# Nanobody swaps against a RelE/StbE family toxin

The target is an addiction module RelE/StbE family toxin from Nevskiaceae, possibly one domain of it.

Target sequence: MKLRFTNRATRDLQRLRAFIADDNPLAARRKIDVLRRSIRTLLDQPQIGREIDQASGMRQWIAGDYVVRYFIDDQILTVNRIWHGKEERPALG

Starting nanobody, numbered sequentially along the chain: EVQLVESGGGLVQAGGSLRLSCVASGITLGYNITAWYRQPPGNERDWVATIGRIRRRYADSVKGRFTVSRDNAKNTLYLQMNSLEPEDTATYYCWDFHDEIWGQGTLVTVSS

A model of the two together, with the target as the first chain:
Amino acid sequence: MKLRFTNRATRDLQRLRAFIADDNPLAARRKIDVLRRSIRTLLDQPQIGREIDQASGMRQWIAGDYVVRYFIDDQILTVNRIWHGKEERPALG
Amino acid sequence: EVQLVESGGGLVQAGGSLRLSCVASGITLGYNITAWYRQPPGNERDWVATIGRIRRRYADSVKGRFTVSRDNAKNTLYLQMNSLEPEDTATYYCWDFHDEIWGQGTLVTVSS
Repeated sequence: MKLRFTNRATRDLQRLRAFIADDNPLAARRKIDVLRRSIRTLLDQPQIGREIDQASGMRQWIAGDYVVRYFIDDQILTVNRIWHGKEERPALG
Repeated sequence: EVQLVESGGGLVQAGGSLRLSCVASGITLGYNITAWYRQPPGNERDWVATIGRIRRRYADSVKGRFTVSRDNAKNTLYLQMNSLEPEDTATYYCWDFHDEIWGQGTLVTVSS
């Protein structure tokens, strides 16, 4: 199974890293590295996230302090949104 | 600039057919999960159909009557609507789940 990130998910990662880096740049790199590793482990159990949208089959999964929204279509797991649990939840489309 | 532009709407009698188009610019649809939604007058936007790489999904109200398809060479999503009913009257929108972009909509009116 292949891992992809949408443009929005890539921007979400950049935002998250920048937010943490204001307080502690070393912590930002470490936390984002941990998050990326957690997302890669999702490829071993792609069905673990709760399905939240019938139209797209979008799933939502909690990775530590972060929420990850993703799709599975064929052999591709696509991360669509990532946010911190204290942030405002993105609207569904 | 990224845009989705729907076309092909119009007035049609019940039992008729229409084909809607959604042309993307500024992005490549590729095999993104994309969908058609519709908003009946005075109501909320309802899901109609979704196409991914392999899967096509349909709302129960349109199964057997509507077909979603994609032409990647033209970067275009289609909705073939057959056996139209007055209840299909709505503004139809295309949506890209990966880039989270709506089109402007195209109006379909089905008369009895």

Every structure and binding outcome here is a computed prediction, not a measurement.

## Step 1: Y31R

The binder's Tyr31, in CDR1, only grazes target Asp73. What Y31R produces is essentially unaltered predicted binding. Arg31 grazes target Arg4 instead, and neither side chain seems close enough to matter. The starting design remains the current lead.

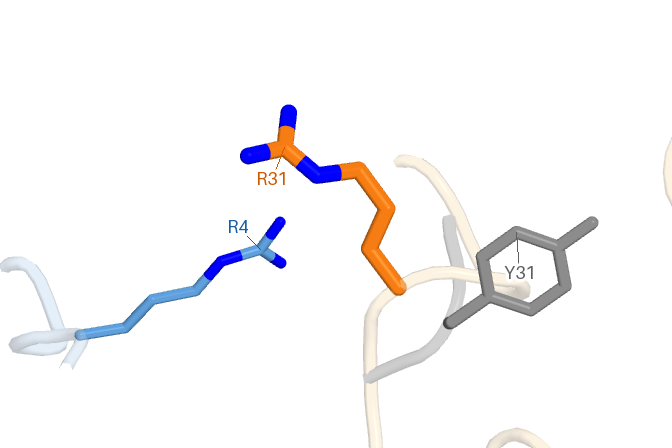
Y31R near target Arg4, with the old side chain gray, the new one orange and target residues blue. Dashes in these pictures mark polar contacts in a single prediction; the text goes by what most predictions agree on, which may be fewer bonds.

## Step 2: I33L

The binder's Ile33, in CDR1, rests against target Ser56 and Phe71. For predicted binding, I33L is beneficial, and it is carried forward.

Leu33 keeps both partners while the contacts around it shift. In CDR2, binder Ile54 and Arg55 gain hydrogen bonds to target Asp73 and Ser56, respectively. Moving the side-chain branch outward may let that loop settle better.

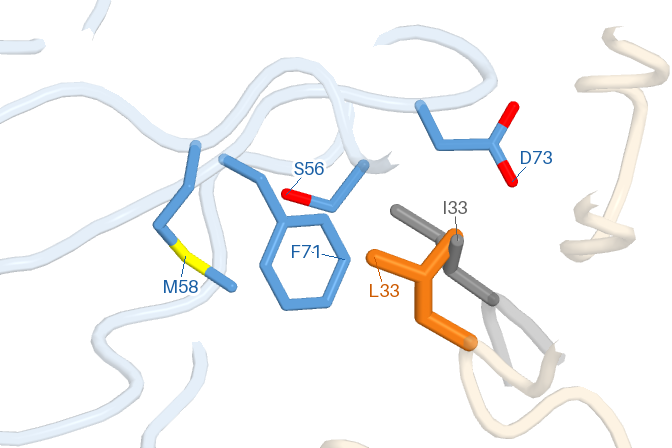
I33L with target Ser56, Met58, Phe71 and Asp73.

## Step 3: L33M and F97H

Binder Leu33 touches target Ser56 and Phe71. Binder Phe97, in CDR3, lies against target Ser56, Met58 and Leu92, its backbone bonded to Asn80.

Against the current lead, this variant loses heavily on predicted affinity. No reliable pose emerges. Flexible methionine or polar histidine could weaken this largely hydrophobic patch, but their effects cannot be separated.

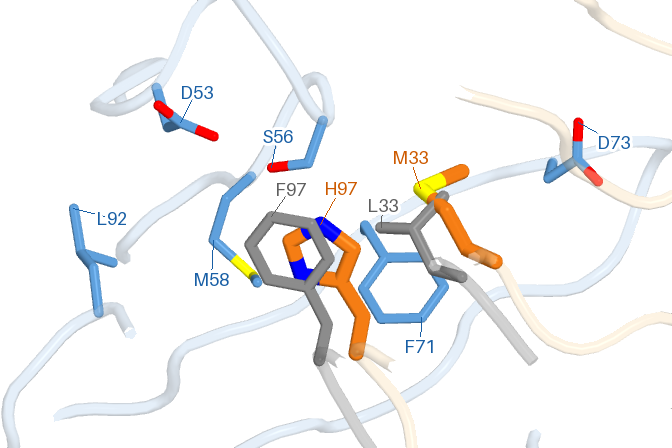
L33M and F97H with target Ser56, Met58, Phe71 and Leu92.

## Step 4: L33E and E100F

Binder Leu33 covers target Ser56 and Phe71, while Glu100, in CDR3, forms salt bridges with target Arg8 and Arg81. What the pair produces is far weaker predicted binding, with no trustworthy pose. A charge beside target Phe71 could be responsible, as could a bulky ring beside the arginines.

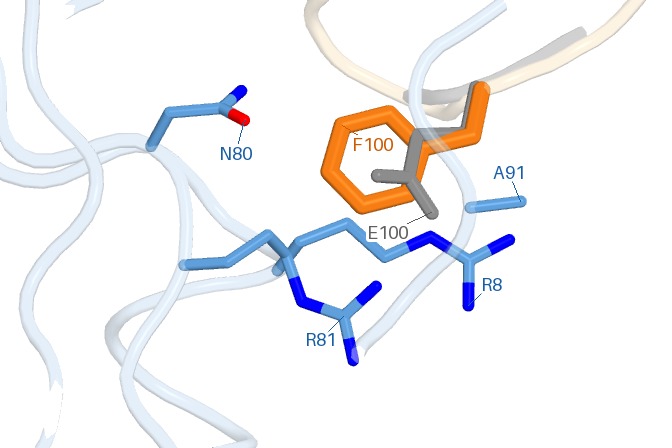
E100F laid onto the earlier design's pose, with target Arg8, Asn80 and Arg81.

## Step 5: H98N

The binder's His98, in CDR3, contacts target Thr6 and Phe71. For modelled binding, H98N is helpful, and it joins the current lead. Asn98 touches only target Thr6, so a smaller polar group may fit here more comfortably than a ring.

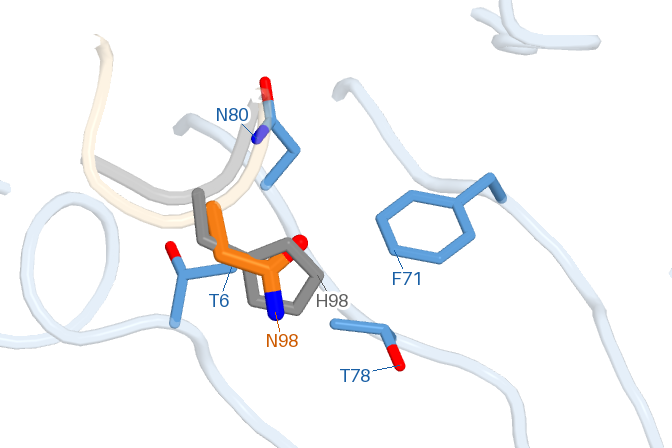
H98N with target Thr6, Phe71, Thr78 and Asn80.

## Step 6: I54F and D99L

Binder Ile54 leans on target Asp74 and bonds to Asp73 through its backbone. Binder Asp99, in CDR3, hydrogen-bonds to target Asn7.

Against the current lead, this variant falls far behind on predicted affinity. Phe54 keeps the old contacts, but Leu99 merely brushes target Arg8, and binder Arg53 loses its salt bridge to target Asp74. The missing polar links may explain the drop, though neither swap is isolated.

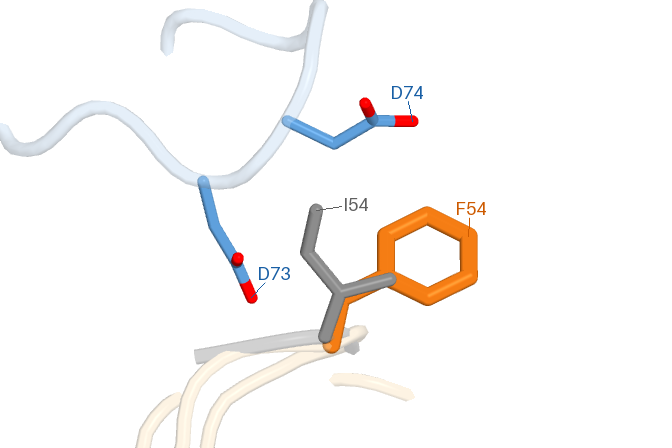
I54F with target Asp73 and Asp74.

## Step 7: T28I and N32H

Binder Thr28 and Asn32, both in CDR1, make no lasting contact with the target. What these swaps produce is tighter predicted binding, and both are kept. Ile28 and His32 make no steady contact either, so the interface does not explain the gain. An effect on loop shape is possible, from either swap or both.

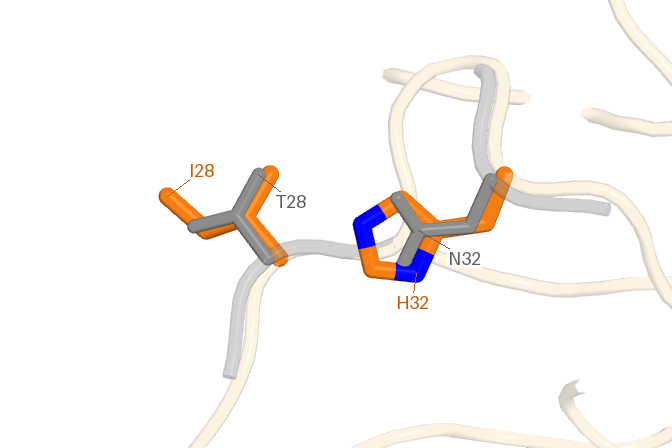
T28I and N32H, with no target residue close enough to be drawn.

## Step 8: I54R and R57K

Binder Ile54 engages target Asp73 and Asp74, while Arg57, also in CDR2, has no steady partner. For predicted binding, the pair is harmful.

Lys57 reaches the backbone of target Gln54, but Arg54 loses hold of the target, and binder Arg53 gives up its salt bridge. Extra positive charge near the aspartates may not make up for lost packing, although either swap could contribute.

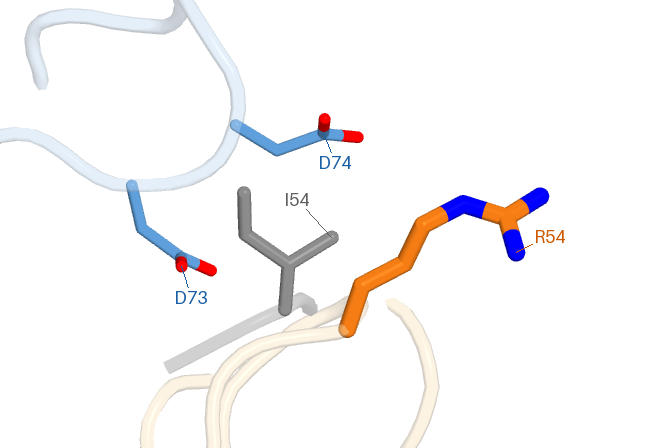
I54R with target Asp73 and Asp74.

## Step 9: T50Y and R53H

In CDR2, binder Thr50 sits against target Ala55 and hydrogen-bonds to its backbone. Binder Arg53 bonds to target Asp73 through its backbone and pairs with Asp74, close to the like-charged Arg4.

Against the current lead, this variant loses badly on computed affinity. Tyr50 touches target Ala55 and Ser56 without the hydrogen bond, and His53 trades the salt bridge for a hydrogen bond. Added bulk, lost charge or both may be at fault.

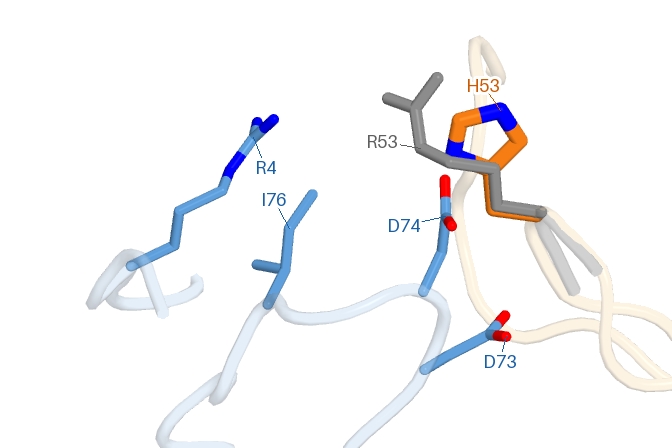
R53H with target Arg4, Asp73, Asp74 and Ile76.

## Step 10: R55K

Binder Arg55 hydrogen-bonds to the backbone of target Gln54 and Ser56, and its own backbone bonds to Asp73. R55K leaves predicted binding about the same and is not kept. Lys55 retains only the link to target Asp73, suggesting that the arginine's side-chain bonds are dispensable.

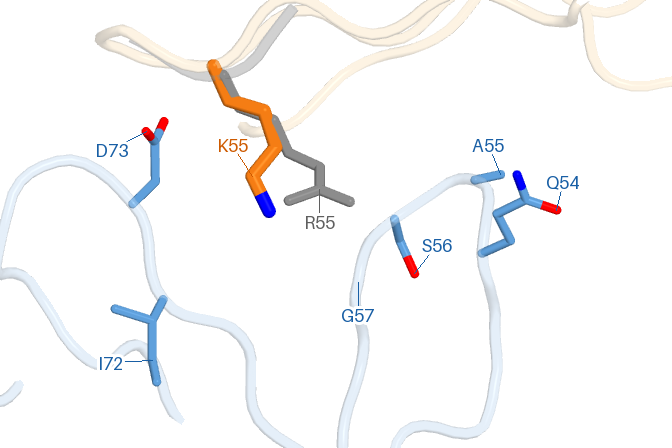
R55K with target Gln54, Ser56 and Asp73.

## Step 11: N98H

Binder Asn98 touches target Thr6, and this swap restores the original histidine. For predicted binding, N98H is detrimental. The ring meets target Phe71 again, while binder Arg55 loses its bonds to target Gln54 and Ser56. Together with step 5, this suggests that the ring nudges the binder into a poorer fit.

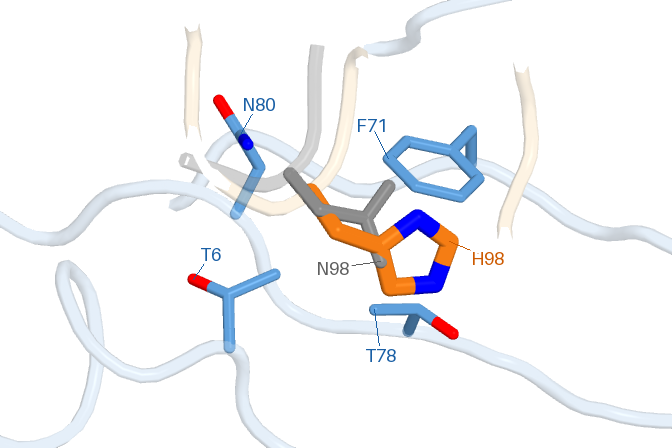
N98H with target Thr6, Phe71, Thr78 and Asn80.

## Step 12: R53K

Binder Arg53 forms a salt bridge with target Asp74 and a backbone bond to Asp73, with Arg4 nearby. Against the current lead, R53K roughly ties on predicted affinity and is set aside. Lys53 preserves both links, so either positive side chain appears to serve.

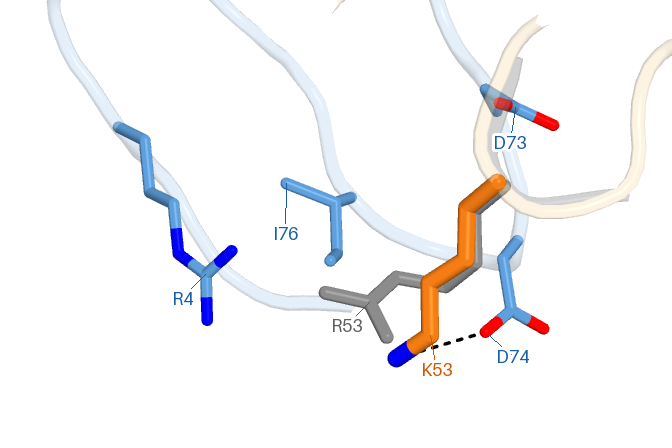
R53K with target Arg4, Asp73, Asp74 and Ile76.

## Step 13: T50Y and N98K

Binder Thr50 touches and hydrogen-bonds to target Ala55, and binder Asn98 rests on target Thr6. What the pair produces is much weaker predicted binding, without a dependable pose. Tyr50 has now appeared in two large losses, but never alone. Lys98 may also be unwelcome near target Arg4.

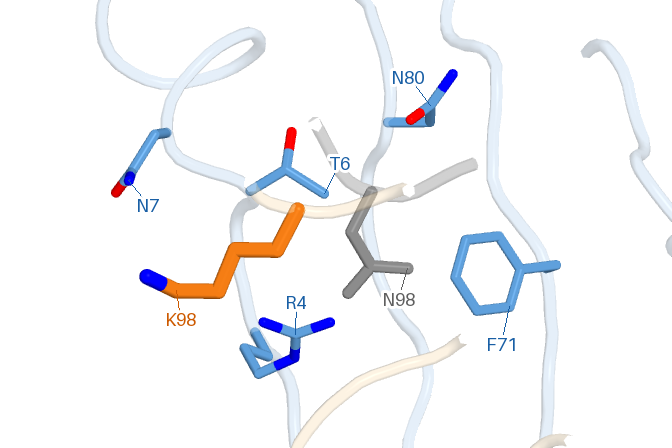
N98K with target Arg4, Thr6, Phe71 and Asn80.

## Step 14: L33R

Binder Leu33 lies against target Ser56 and Phe71. For modelled binding, L33R is very harmful.

Arg33 still touches target Phe71 and adds hydrogen bonds to the backbone of Ser56 and Ile72, but binder Arg55 loses its bonds to target Gln54, Ser56 and Asp73. A long, charged side chain probably disrupts a spot suited to a compact hydrophobic one.

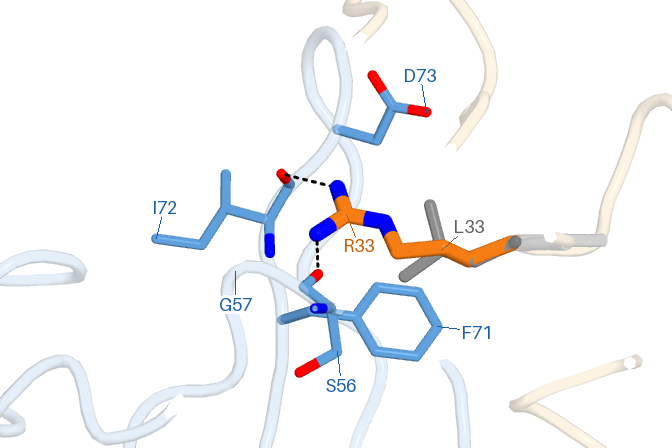
L33R with target Ser56, Phe71, Ile72 and Asp73.

## Step 15: T50E

Binder Thr50 fits against target Ala55, hydrogen-bonded to its backbone. Against the current lead, T50E loses by a wide margin on predicted affinity, and no convincing pose is found. Glutamate is longer and lacks a hydroxyl to donate a hydrogen bond, so it likely fits this loop poorly.

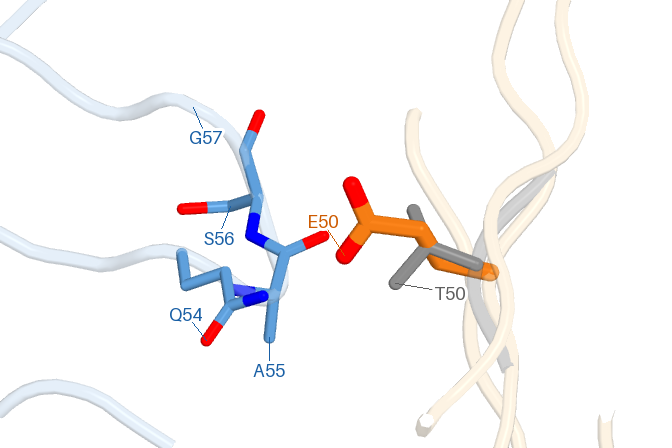
T50E laid onto the earlier design's pose, with target Gln54, Ala55 and Ser56.

## Step 16: E100A

Binder Glu100 pairs with target Arg8 and Arg81. What E100A produces is little change in predicted binding, and the current lead stands.

Ala100 loses both salt bridges and only skims target Arg8, to which the backbone of binder Phe97 now bonds. The bridges seem to add little, perhaps because water competes for these charges.

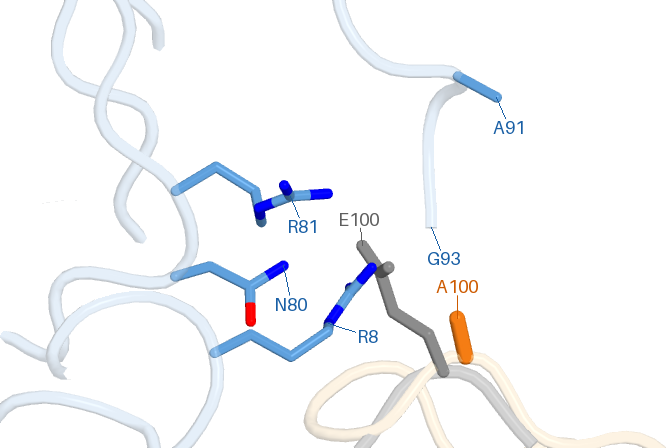
E100A with target Arg8, Asn80 and Arg81.

## Step 17: W95Q

The binder's Trp95, in CDR3, lies against target Gly93. For predicted binding, W95Q is unfavorable. Gln95 hydrogen-bonds to that glycine's backbone, while binder Arg55 lets go of target Gln54 and Ser56. A broad ring probably covers the target's chain end better than a polar amide.

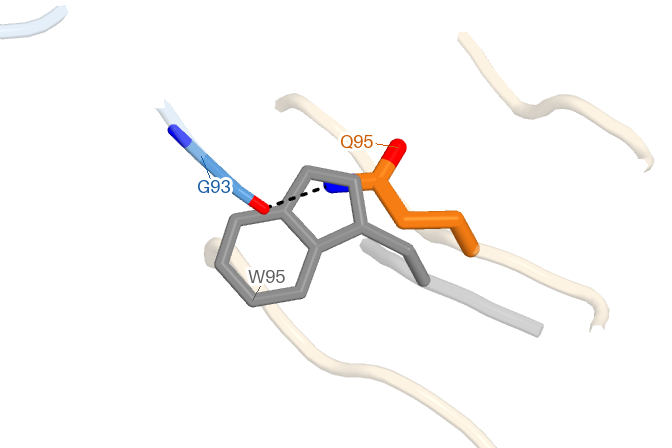
W95Q with target Gly93.

## Step 18: G52H

Binder Gly52, in CDR2, makes only glancing contact with target Asp73. Against the current lead, G52H loses on predicted affinity. His52 presses on that aspartate, and binder Arg55 loses its bonds to target Gln54, Ser56 and Asp73. The loop likely needs glycine's small size or flexibility.

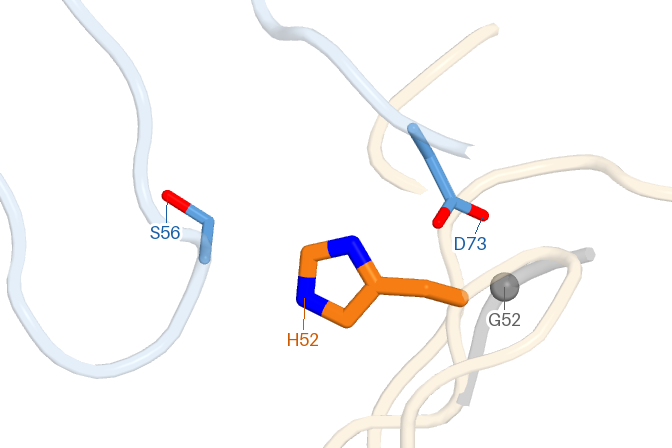
G52H with target Ser56 and Asp73.

## The resulting design

The best design is the one from step 7, carrying T28I, N32H, I33L and H98N. It is predicted to bind far better than the start, with a confidently modelled interface.

Final sequence: EVQLVESGGGLVQAGGSLRLSCVASGIILGYHLTAWYRQPPGNERDWVATIGRIRRRYADSVKGRFTVSRDNAKNTLYLQMNSLEPEDTATYYCWDFNDEIWGQGTLVTVSS

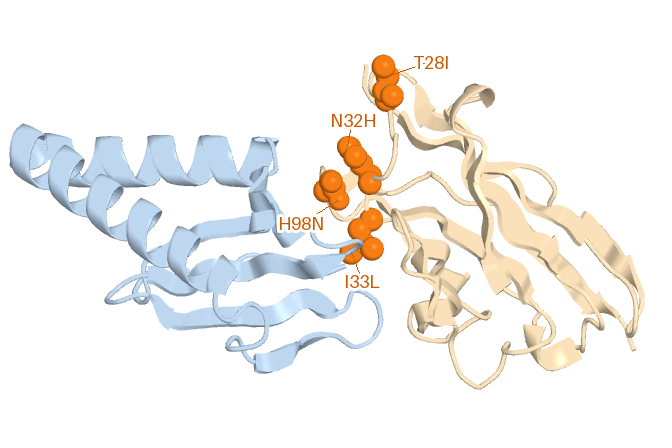
The final complex, with the target pale blue, the binder pale orange and side chains that differ from the start as orange spheres.

## What this target wants

The predictions favor a compact hydrophobic residue at binder position 33, with leucine the best tried, against target Ser56 and Phe71. Binder Phe97 also meets Ser56, though it was never changed alone. Small, hydrogen-bonding Thr50 suits target Ala55, which framework Trp47 also touches.

At target Asp73 and Asp74, the models favor binder Gly52 and backbone hydrogen bonds from positions 53 to 55. Arginine or lysine serves at 53 and 55, and the best design retains Ile54.

In CDR3, they prefer Asn98 to histidine beside target Thr6, and Trp95 to glutamine over target Gly93. Position 100 tolerates alanine despite the lost salt bridges. Binder Ile28 and His32 help as a pair without steady contact.

The predictions argue against arginine at 33, glutamate at 50 and histidine at 52. Glutamate at 33 and tyrosine at 50 are also suspect, but were tried only alongside other swaps.